Side-chain preferences of a minibinder against an FCP1 homology domain

The target is an FCP1 homology domain-containing protein from Thomasclavelia. Its binding site is formed mainly by helices and loops, and combines aromatic side chains with acidic and basic patches.

Target sequence: MNDETVYIFLDVDGVLNNDIARKKYRGTDMRMLNDNNLAELANLVNKINKHYLIVLISTWRYYIDNINILKKSLNKYGLSLSDCLDIDYTKSRGELIIEYCQKRNILFNNILILDDTYIGELSTRLVKCNFKFGLTKQETENALKLLR

Starting sequence of the 94-residue minibinder: SRYPLSPEAQRRLPRYRRRFGAAVAELVEENSRAAQDPRVDRDEFKRRLARAEGAAAIILRRQGRSPADEYEFFGVFYQLEFEHEDRLRRAARR

Predicted starting complex, target first:
């Protein structure tokens, strides 16, 4: 029974890092994550006050070293990566999320998508981050509205 | 017709072909041209890039790529995102 569990479908680039920070570290650290964005994700899940699972939807899931770096960074803020979306480049990100939910009988009211790109199939569950800033308090407030 | 390659892309593509093979180099070339095209919006470019990166990752996995190859390969697609964002900003100033 997963009716109370929130499934957070998490992107990385433009969510847990941002264009301003990446420009500071361009050419020296391609895998830098932003501490303020990470701290805000921790703040969001604390405010949900429900059981949650984090599912990686980013192209970072293509690379084991990237997944390991992400896991370490999330763990620093008391978070854990629970799963990764299937790899199938012939399907849209929205199609893959829908399939993930159908296989597990996850209700769409119980999902939250954090991404800096538009996902038309699931736009009502999307909190679209601004690529320039990543995940901020504004996105947390938007997410809490969706989860009511 | 297709958008021209940047001077940087023209320099890097022969090396990528030698290192990653023709199929991966063609995926990188296609998206290097798309990165120069400000008519492709940011969401569409990221969708194209994610598909190309996924296709190339499968090819490279079959080749038994090293950690160093993975780092450079990730870096190629990472850099293309910046190039396209720079192109969009330049187009917006006009």
């Amino acid at each position: 029974m997963n009716d109370e569990t929130v499934y957070i479908f998490l992107d990385v680039d433009g969510v847990l890092n941002n264009d301003i920070a990446r420009k500071k570290y361009r050419g020296t650290d391609m895998r830098m994550l932003n501490d303020n964005n990470l701290a805000e994700l921790a703040n969001l899940v604390n405010k949900i006050n429900k059981h949650y699972l984090i599912v990686l939807i980013s192209t970072w899931r293509y690379y084991i070293d990237n997944i390991n770096i992400l896991k370490k960074s999330l763990n620093k803020y008391g978070l854990s990566l629970s799963d990764c979306l299937d790899i199938d480049y012939t399907k849209s990100r929205g199609e893959l999320i829908i399939e993930y939910c159908q296989k597990r009988n996850i209700l769409f009211n119980n999902i939250l998508i954090l991404d800096d790109t538009y996902i038309g199939e699931l736009s009502t569950r999307l909190v679209k981050c601004n690529f320039k800033f990543g995940l901020t308090k504004q996105e947390t407030e938007n997410a809490l509205k969706l989860l009511r | 017709s297709r958008y021209p390659l940047s001077p940087e892309a023209q320099r890097r593509l022969p090396r990528y072909r030698r290192r990653f093979g023709a199929a991966v180099a063609e995926l990188v070339e296609e998206n290097s041209r798309a990165a120069q095209d400000p008519r492709v919006d940011r969401d569409e470019f990221k969708r194209r890039l994610a598909r190309a990166e996924g296709a190339a990752a499968i090819i490279l996995r079959r080749q038994g790529r090293s950690p160093a190859d993975e780092y450079e390969f990730f870096g190629v697609f990472y850099q293309l995102e910046f190039e396209h964002e720079d192109r969009l900003r330049r187009a917006a100033r006009r």

All complexes described here are computed models, and all binding outcomes are predictions rather than measurements.

Binder helix 3 runs past target D116, T117, Y62 and Y89, while helix 4 faces target R22, R26, M30 and R31. Both helices meet target Y63. Each step mutates the best design so far, called the reference, and is compared with it.

1. E53V replaces a helix 3 glutamate that rests against target Y62 and Y63 and hydrogen-bonds to Y63. On the computed evidence, the mutation is a large loss for binding. Valine keeps touching both tyrosines and reaches target T59, but the hydrogen bond disappears, as does the backbone bond from binder A50 to target Y62. Nonpolar contact apparently cannot replace this polar anchoring.

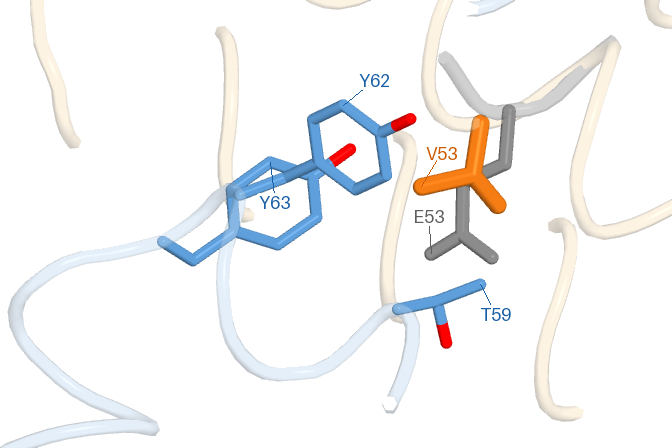
E53V beside target T59, Y62 and Y63, with the old side chain in gray, the new one in orange and target residues in blue. Throughout, dashed lines are the polar contacts of just the one model drawn; the text goes by what most predictions agree on, which may be fewer bonds.

2. R51Q+F73Y alters a helix 3 arginine that grazes target Y89 and a helix 4 phenylalanine lying against target Y63. In the model, the double mutant looks like a setback. Both new residues keep those contacts, while target R22 shifts its salt bridge from binder E81 to E85 and loses contact with binder F82. This rearrangement may be the cost, but neither mutation can be singled out.

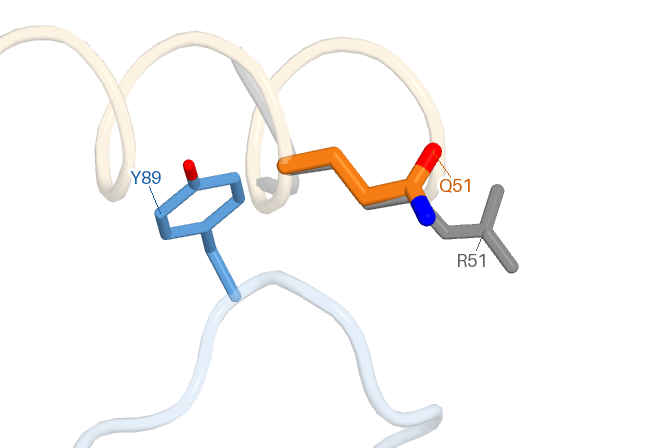
R51Q beside target Y89.

3. E85K reverses a helix 4 charge that touches target F131 and sits near the similarly charged target D19. According to the prediction, the variant binds about as well as the reference, which is retained. Lysine keeps the F131 contact and removes the apparent repulsion. Binder D43 and K46 gain salt bridges while E81 loses its own, so the changes may cancel.

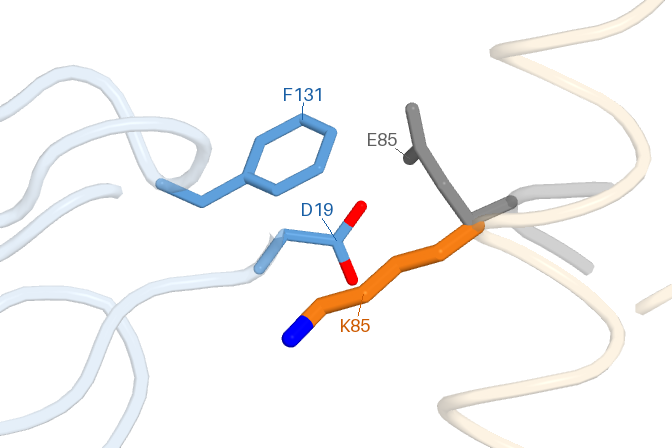
E85K beside target D19 and F131.

4. P67R replaces a helix 4 proline that scarcely reaches target D65. The result is likely a better binder, and it becomes the reference. Arginine lies against target I64 and D65 and forms a salt bridge with D65, while binder D43 pairs with target K128. A long, positive side chain plausibly exploits an acidic partner that proline leaves unused.

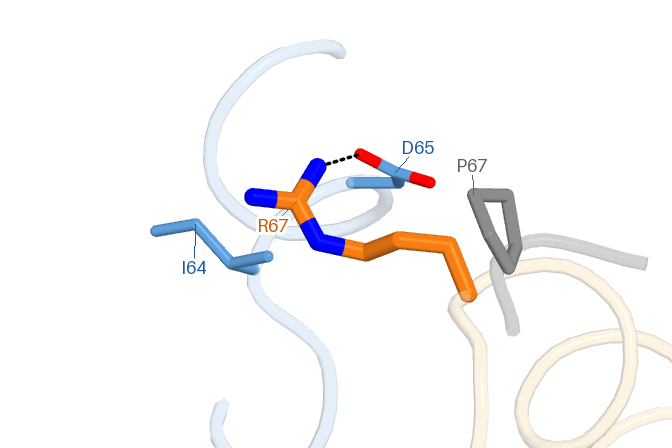
P67R beside target I64 and D65.

5. F73L exchanges a helix 4 ring, now only in marginal contact with target Y63, for a smaller aliphatic group. As modelled, the mutation is a gain for binding, and it is carried forward with P67R. Leucine is just as peripheral to Y63, so the contacts do not explain the improvement.

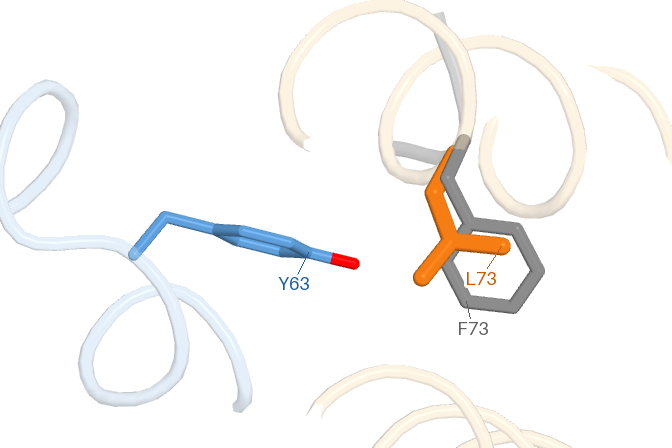
F73L beside target Y63.

6. L73F+Y78E restores the phenylalanine at the fringe of target Y63 and replaces a helix 4 tyrosine resting on target M30. In the prediction, this mutant looks like a long step backward. E78 forms a salt bridge with target R22, but gives up M30 and approaches the acidic target D13. Lost packing, charge repulsion and the reversal of a favorable mutation could all contribute.

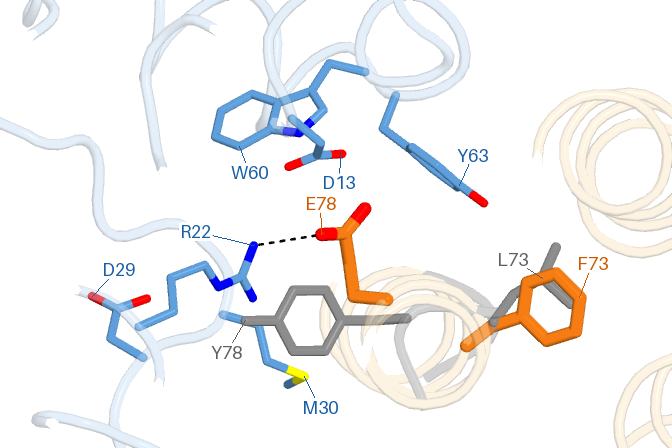
L73F+Y78E with target D13, R22, D29, M30, W60 and Y63.

7. E53F+F82D changes the glutamate hydrogen-bonded to target Y63 and a helix 4 phenylalanine lying against target R22. The variant is predicted to bind far worse than the reference. It has no reliable placement on the target, so its contacts cannot be read. Phenylalanine, like valine, cannot supply the side-chain hydrogen bond at position 53, although removing the ring at 82 may also matter.

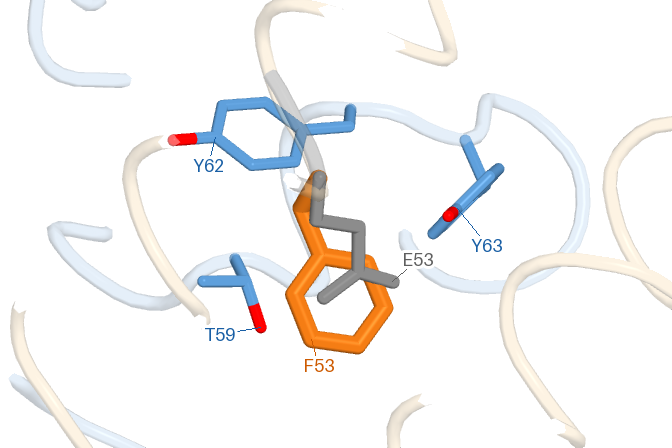
E53F laid onto the earlier design's pose, with target T59, Y62 and Y63.

8. F74R replaces a helix 4 ring nestled among target M30, R31, W60 and Y63. This likely makes a much poorer binder than the reference. Arginine retains only Y63, and binder Y71 parts from target M30. The pocket appears to need a broad hydrophobic face, and a positive charge is probably unwelcome beside target R31.

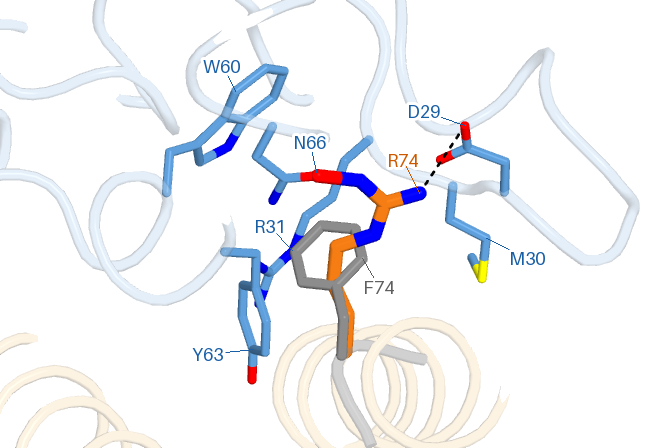
F74R among target D29, M30, R31, W60, Y63 and N66.

9. Y78D puts a short acid in place of the tyrosine that contacts target M30. By the computed assessment, it is a major loss for binding. The model settles on no dependable arrangement of the complex. Aspartate presumably sacrifices the ring's packing without gaining enough from the target's nearby arginines.

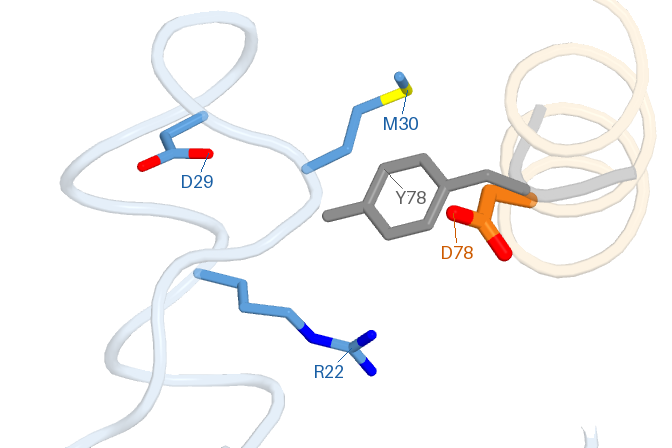
Y78D superposed on the earlier design's pose, with target R22, D29 and M30.

10. G54M+E70L enlarges a helix 3 glycine that skims target Y62 and Y89, and removes the charge of a helix 4 glutamate touching target Y63. The modelled mutant looks like a severe setback. Its position on the target is uncertain. Methionine may crowd the tyrosines, or leucine may suit a partly polar location poorly; the paired mutations leave both possibilities open.

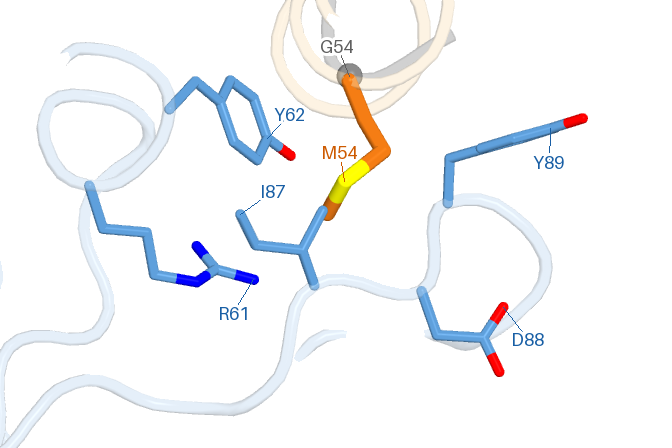
G54M laid onto the earlier design's pose, with target R61, Y62, I87, D88 and Y89.

11. D43N+E70K neutralizes a helix 3 aspartate that touches target T117 and hydrogen-bonds to the backbone of target Y118, and reverses the charge beside target Y63. According to the prediction, the variant binds much more weakly than the reference. No trustworthy pose emerges. Either acid could be important, since asparagine is generally a weaker hydrogen-bond acceptor than aspartate and lysine changes the local electrostatics.

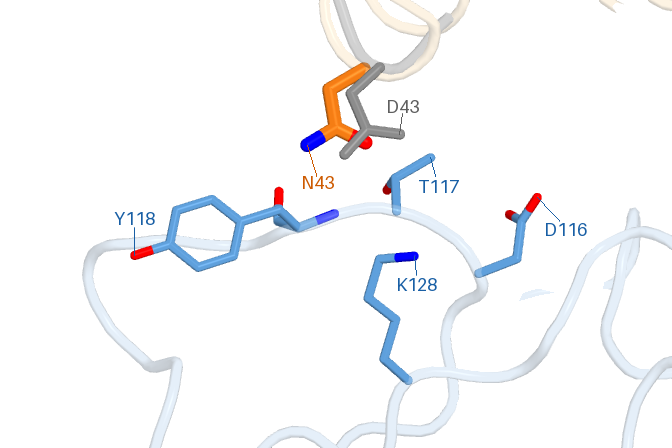
D43N beside target D116, T117, Y118 and K128.

12. G54F+A55I adds bulk at adjacent helix 3 positions, where glycine lightly brushes target Y62 and Y89 and alanine rests on Y89. The expected result is a far poorer binder. The complex is too uncertain for contacts to be assigned. Together with step 10, this suggests that the helix needs small residues to approach the tyrosines, although position 54 is never changed alone.

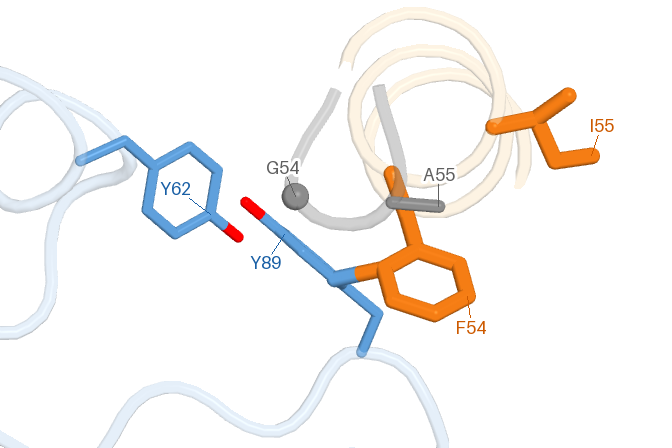
G54F+A55I beside target Y62 and Y89.

13. A50D+Y78E replaces a helix 3 alanine, whose backbone hydrogen-bonds to target Y62, and the tyrosine lying on target M30. On the computed evidence, the pair is a gain for binding, and both mutations join the reference. D50 keeps the backbone bond, adds a further hydrogen bond to Y62, touches target T59 and forms a salt bridge with target R93. E78 pairs with target R22 and R31. Elsewhere, binder E70 bonds to the backbone of target I64 and binder F74 reaches target M32, while binder R61 and Y71 lose contacts. Matching acids to basic partners on both helices probably outweighs these losses.

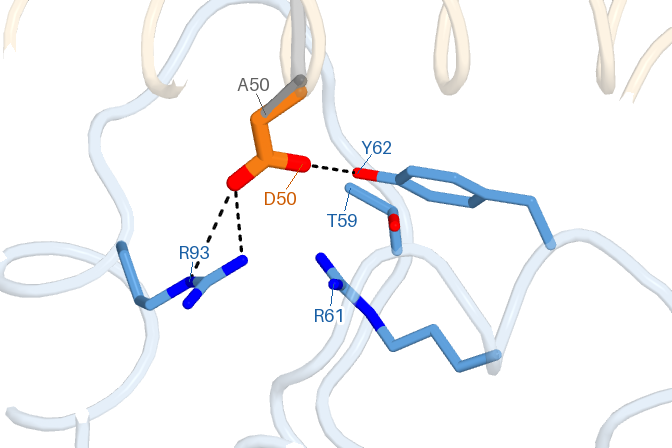
A50D beside target T59, R61, Y62 and R93.

14. D50A removes the carboxylate that engages target T59, Y62 and R93, leaving binder E78 in place. In the model, the reversion looks like a large step backward. No well-defined binding mode remains. This comparison isolates D50 as essential to the new reference and, in line with steps 6 and 9, suggests that an acid at 78 is insufficient by itself. Whether E78 improves on tyrosine when D50 is present remains untested.

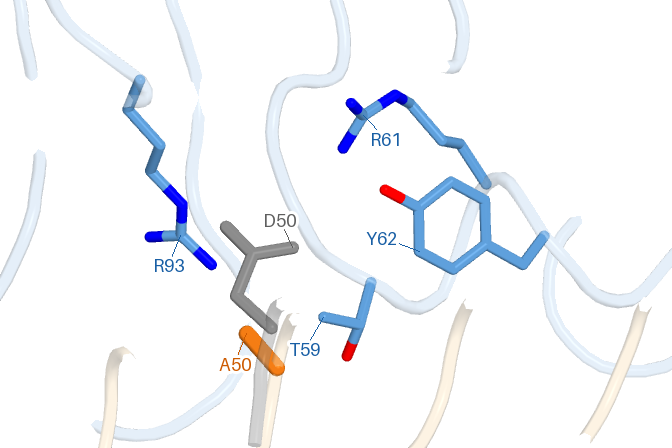
D50A beside target T59, R61, Y62 and R93.

15. R67N+F74T shortens the arginine paired with target D65 and the phenylalanine that now contacts target M32, Y63 and N66. The prediction has this variant binding far worse than the reference. Asparagine only grazes target I64 and D65, and threonine keeps Y63 alone. Losing the salt bridge and losing the aromatic packing are both plausible causes, consistent with steps 4 and 8.

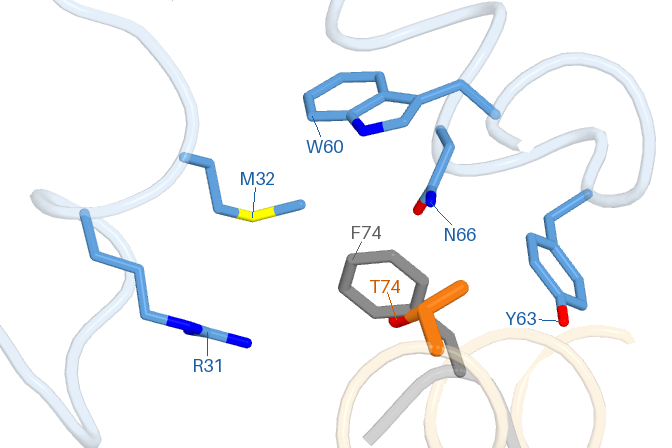
F74T among target R31, M32, W60, Y63 and N66.

16. A57E+E70Y alters a helix 3 alanine set against target Y62 and the glutamate that touches target Y63 and bonds to the backbone of target I64. The outcome is likely a much weaker binder. Its placement cannot be established with confidence. Glutamate may be too large or polar at 57, and tyrosine may fail to reproduce the backbone bond at 70.

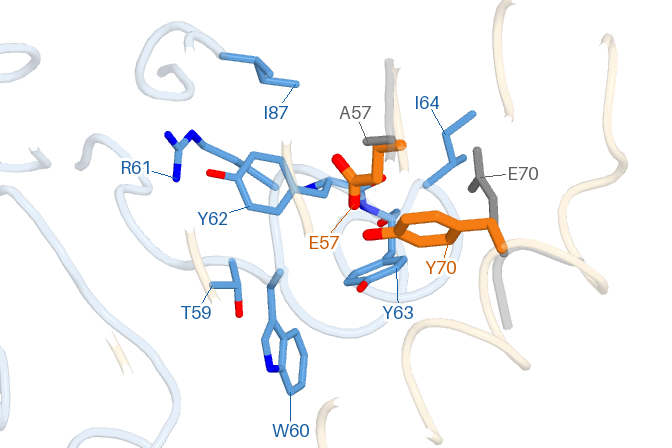
A57E+E70Y superposed on the earlier design's pose, with target T59 through I64 and I87.

17. E85D shortens the helix 4 glutamate that leans on target F131. As modelled, the mutation makes no appreciable difference to binding, and the reference stands. Aspartate leaves F131 and lies near the acidic target D19, while binder R89 gains contact with target K23. Since lysine is also tolerated, position 85 seems to contribute little.

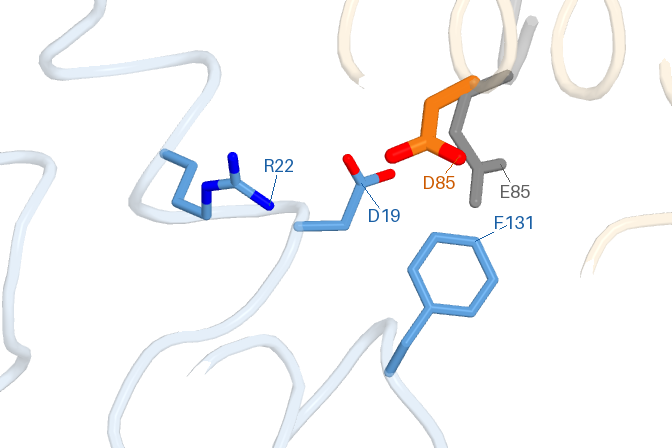
E85D beside target D19, R22 and F131.

The best design overall is that of step 13, which carries A50D+P67R+F73L+Y78E. It is predicted to bind far better than the starting design, and its interface is modelled with confidence.

Final sequence: SRYPLSPEAQRRLPRYRRRFGAAVAELVEENSRAAQDPRVDRDEFKRRLDRAEGAAAIILRRQGRSRADEYELFGVFEQLEFEHEDRLRRAARR

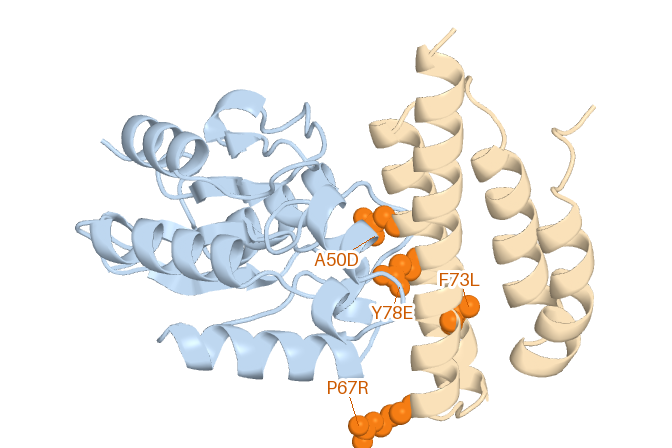
The final complex, with the target in pale blue, the binder in pale orange and the side chains that differ from the start as orange spheres.

The predictions favor a binder that surrounds target Y62 and Y63 and matches the charges on either side. On helix 3, the clearest requirements are an aspartate at 50, reaching target Y62 and R93, and a glutamate at 53, hydrogen-bonded to target Y63. Binder R42 and K46 pair with target D116, and binder D43 meets the backbone of target Y118, although their individual contributions are not isolated. Small residues appear preferable at 54, 55 and 57, on the evidence of double mutants only.

On helix 4, the models favor an arginine at 67 opposite target D65, leucine over phenylalanine at 73, and a phenylalanine at 74 against target M32, Y63 and N66. Binder E70 and F82 are prudent to keep, though each is changed only alongside another mutation. A glutamate at 78 can engage target R22 and R31, but is supported only in combination with D50, while position 85 accepts either charge. The changes to avoid are hydrophobic replacements at 53, added bulk facing target Y62 and Y89, a charged or small polar residue at 74, and an acid at 78 without the aspartate at 50.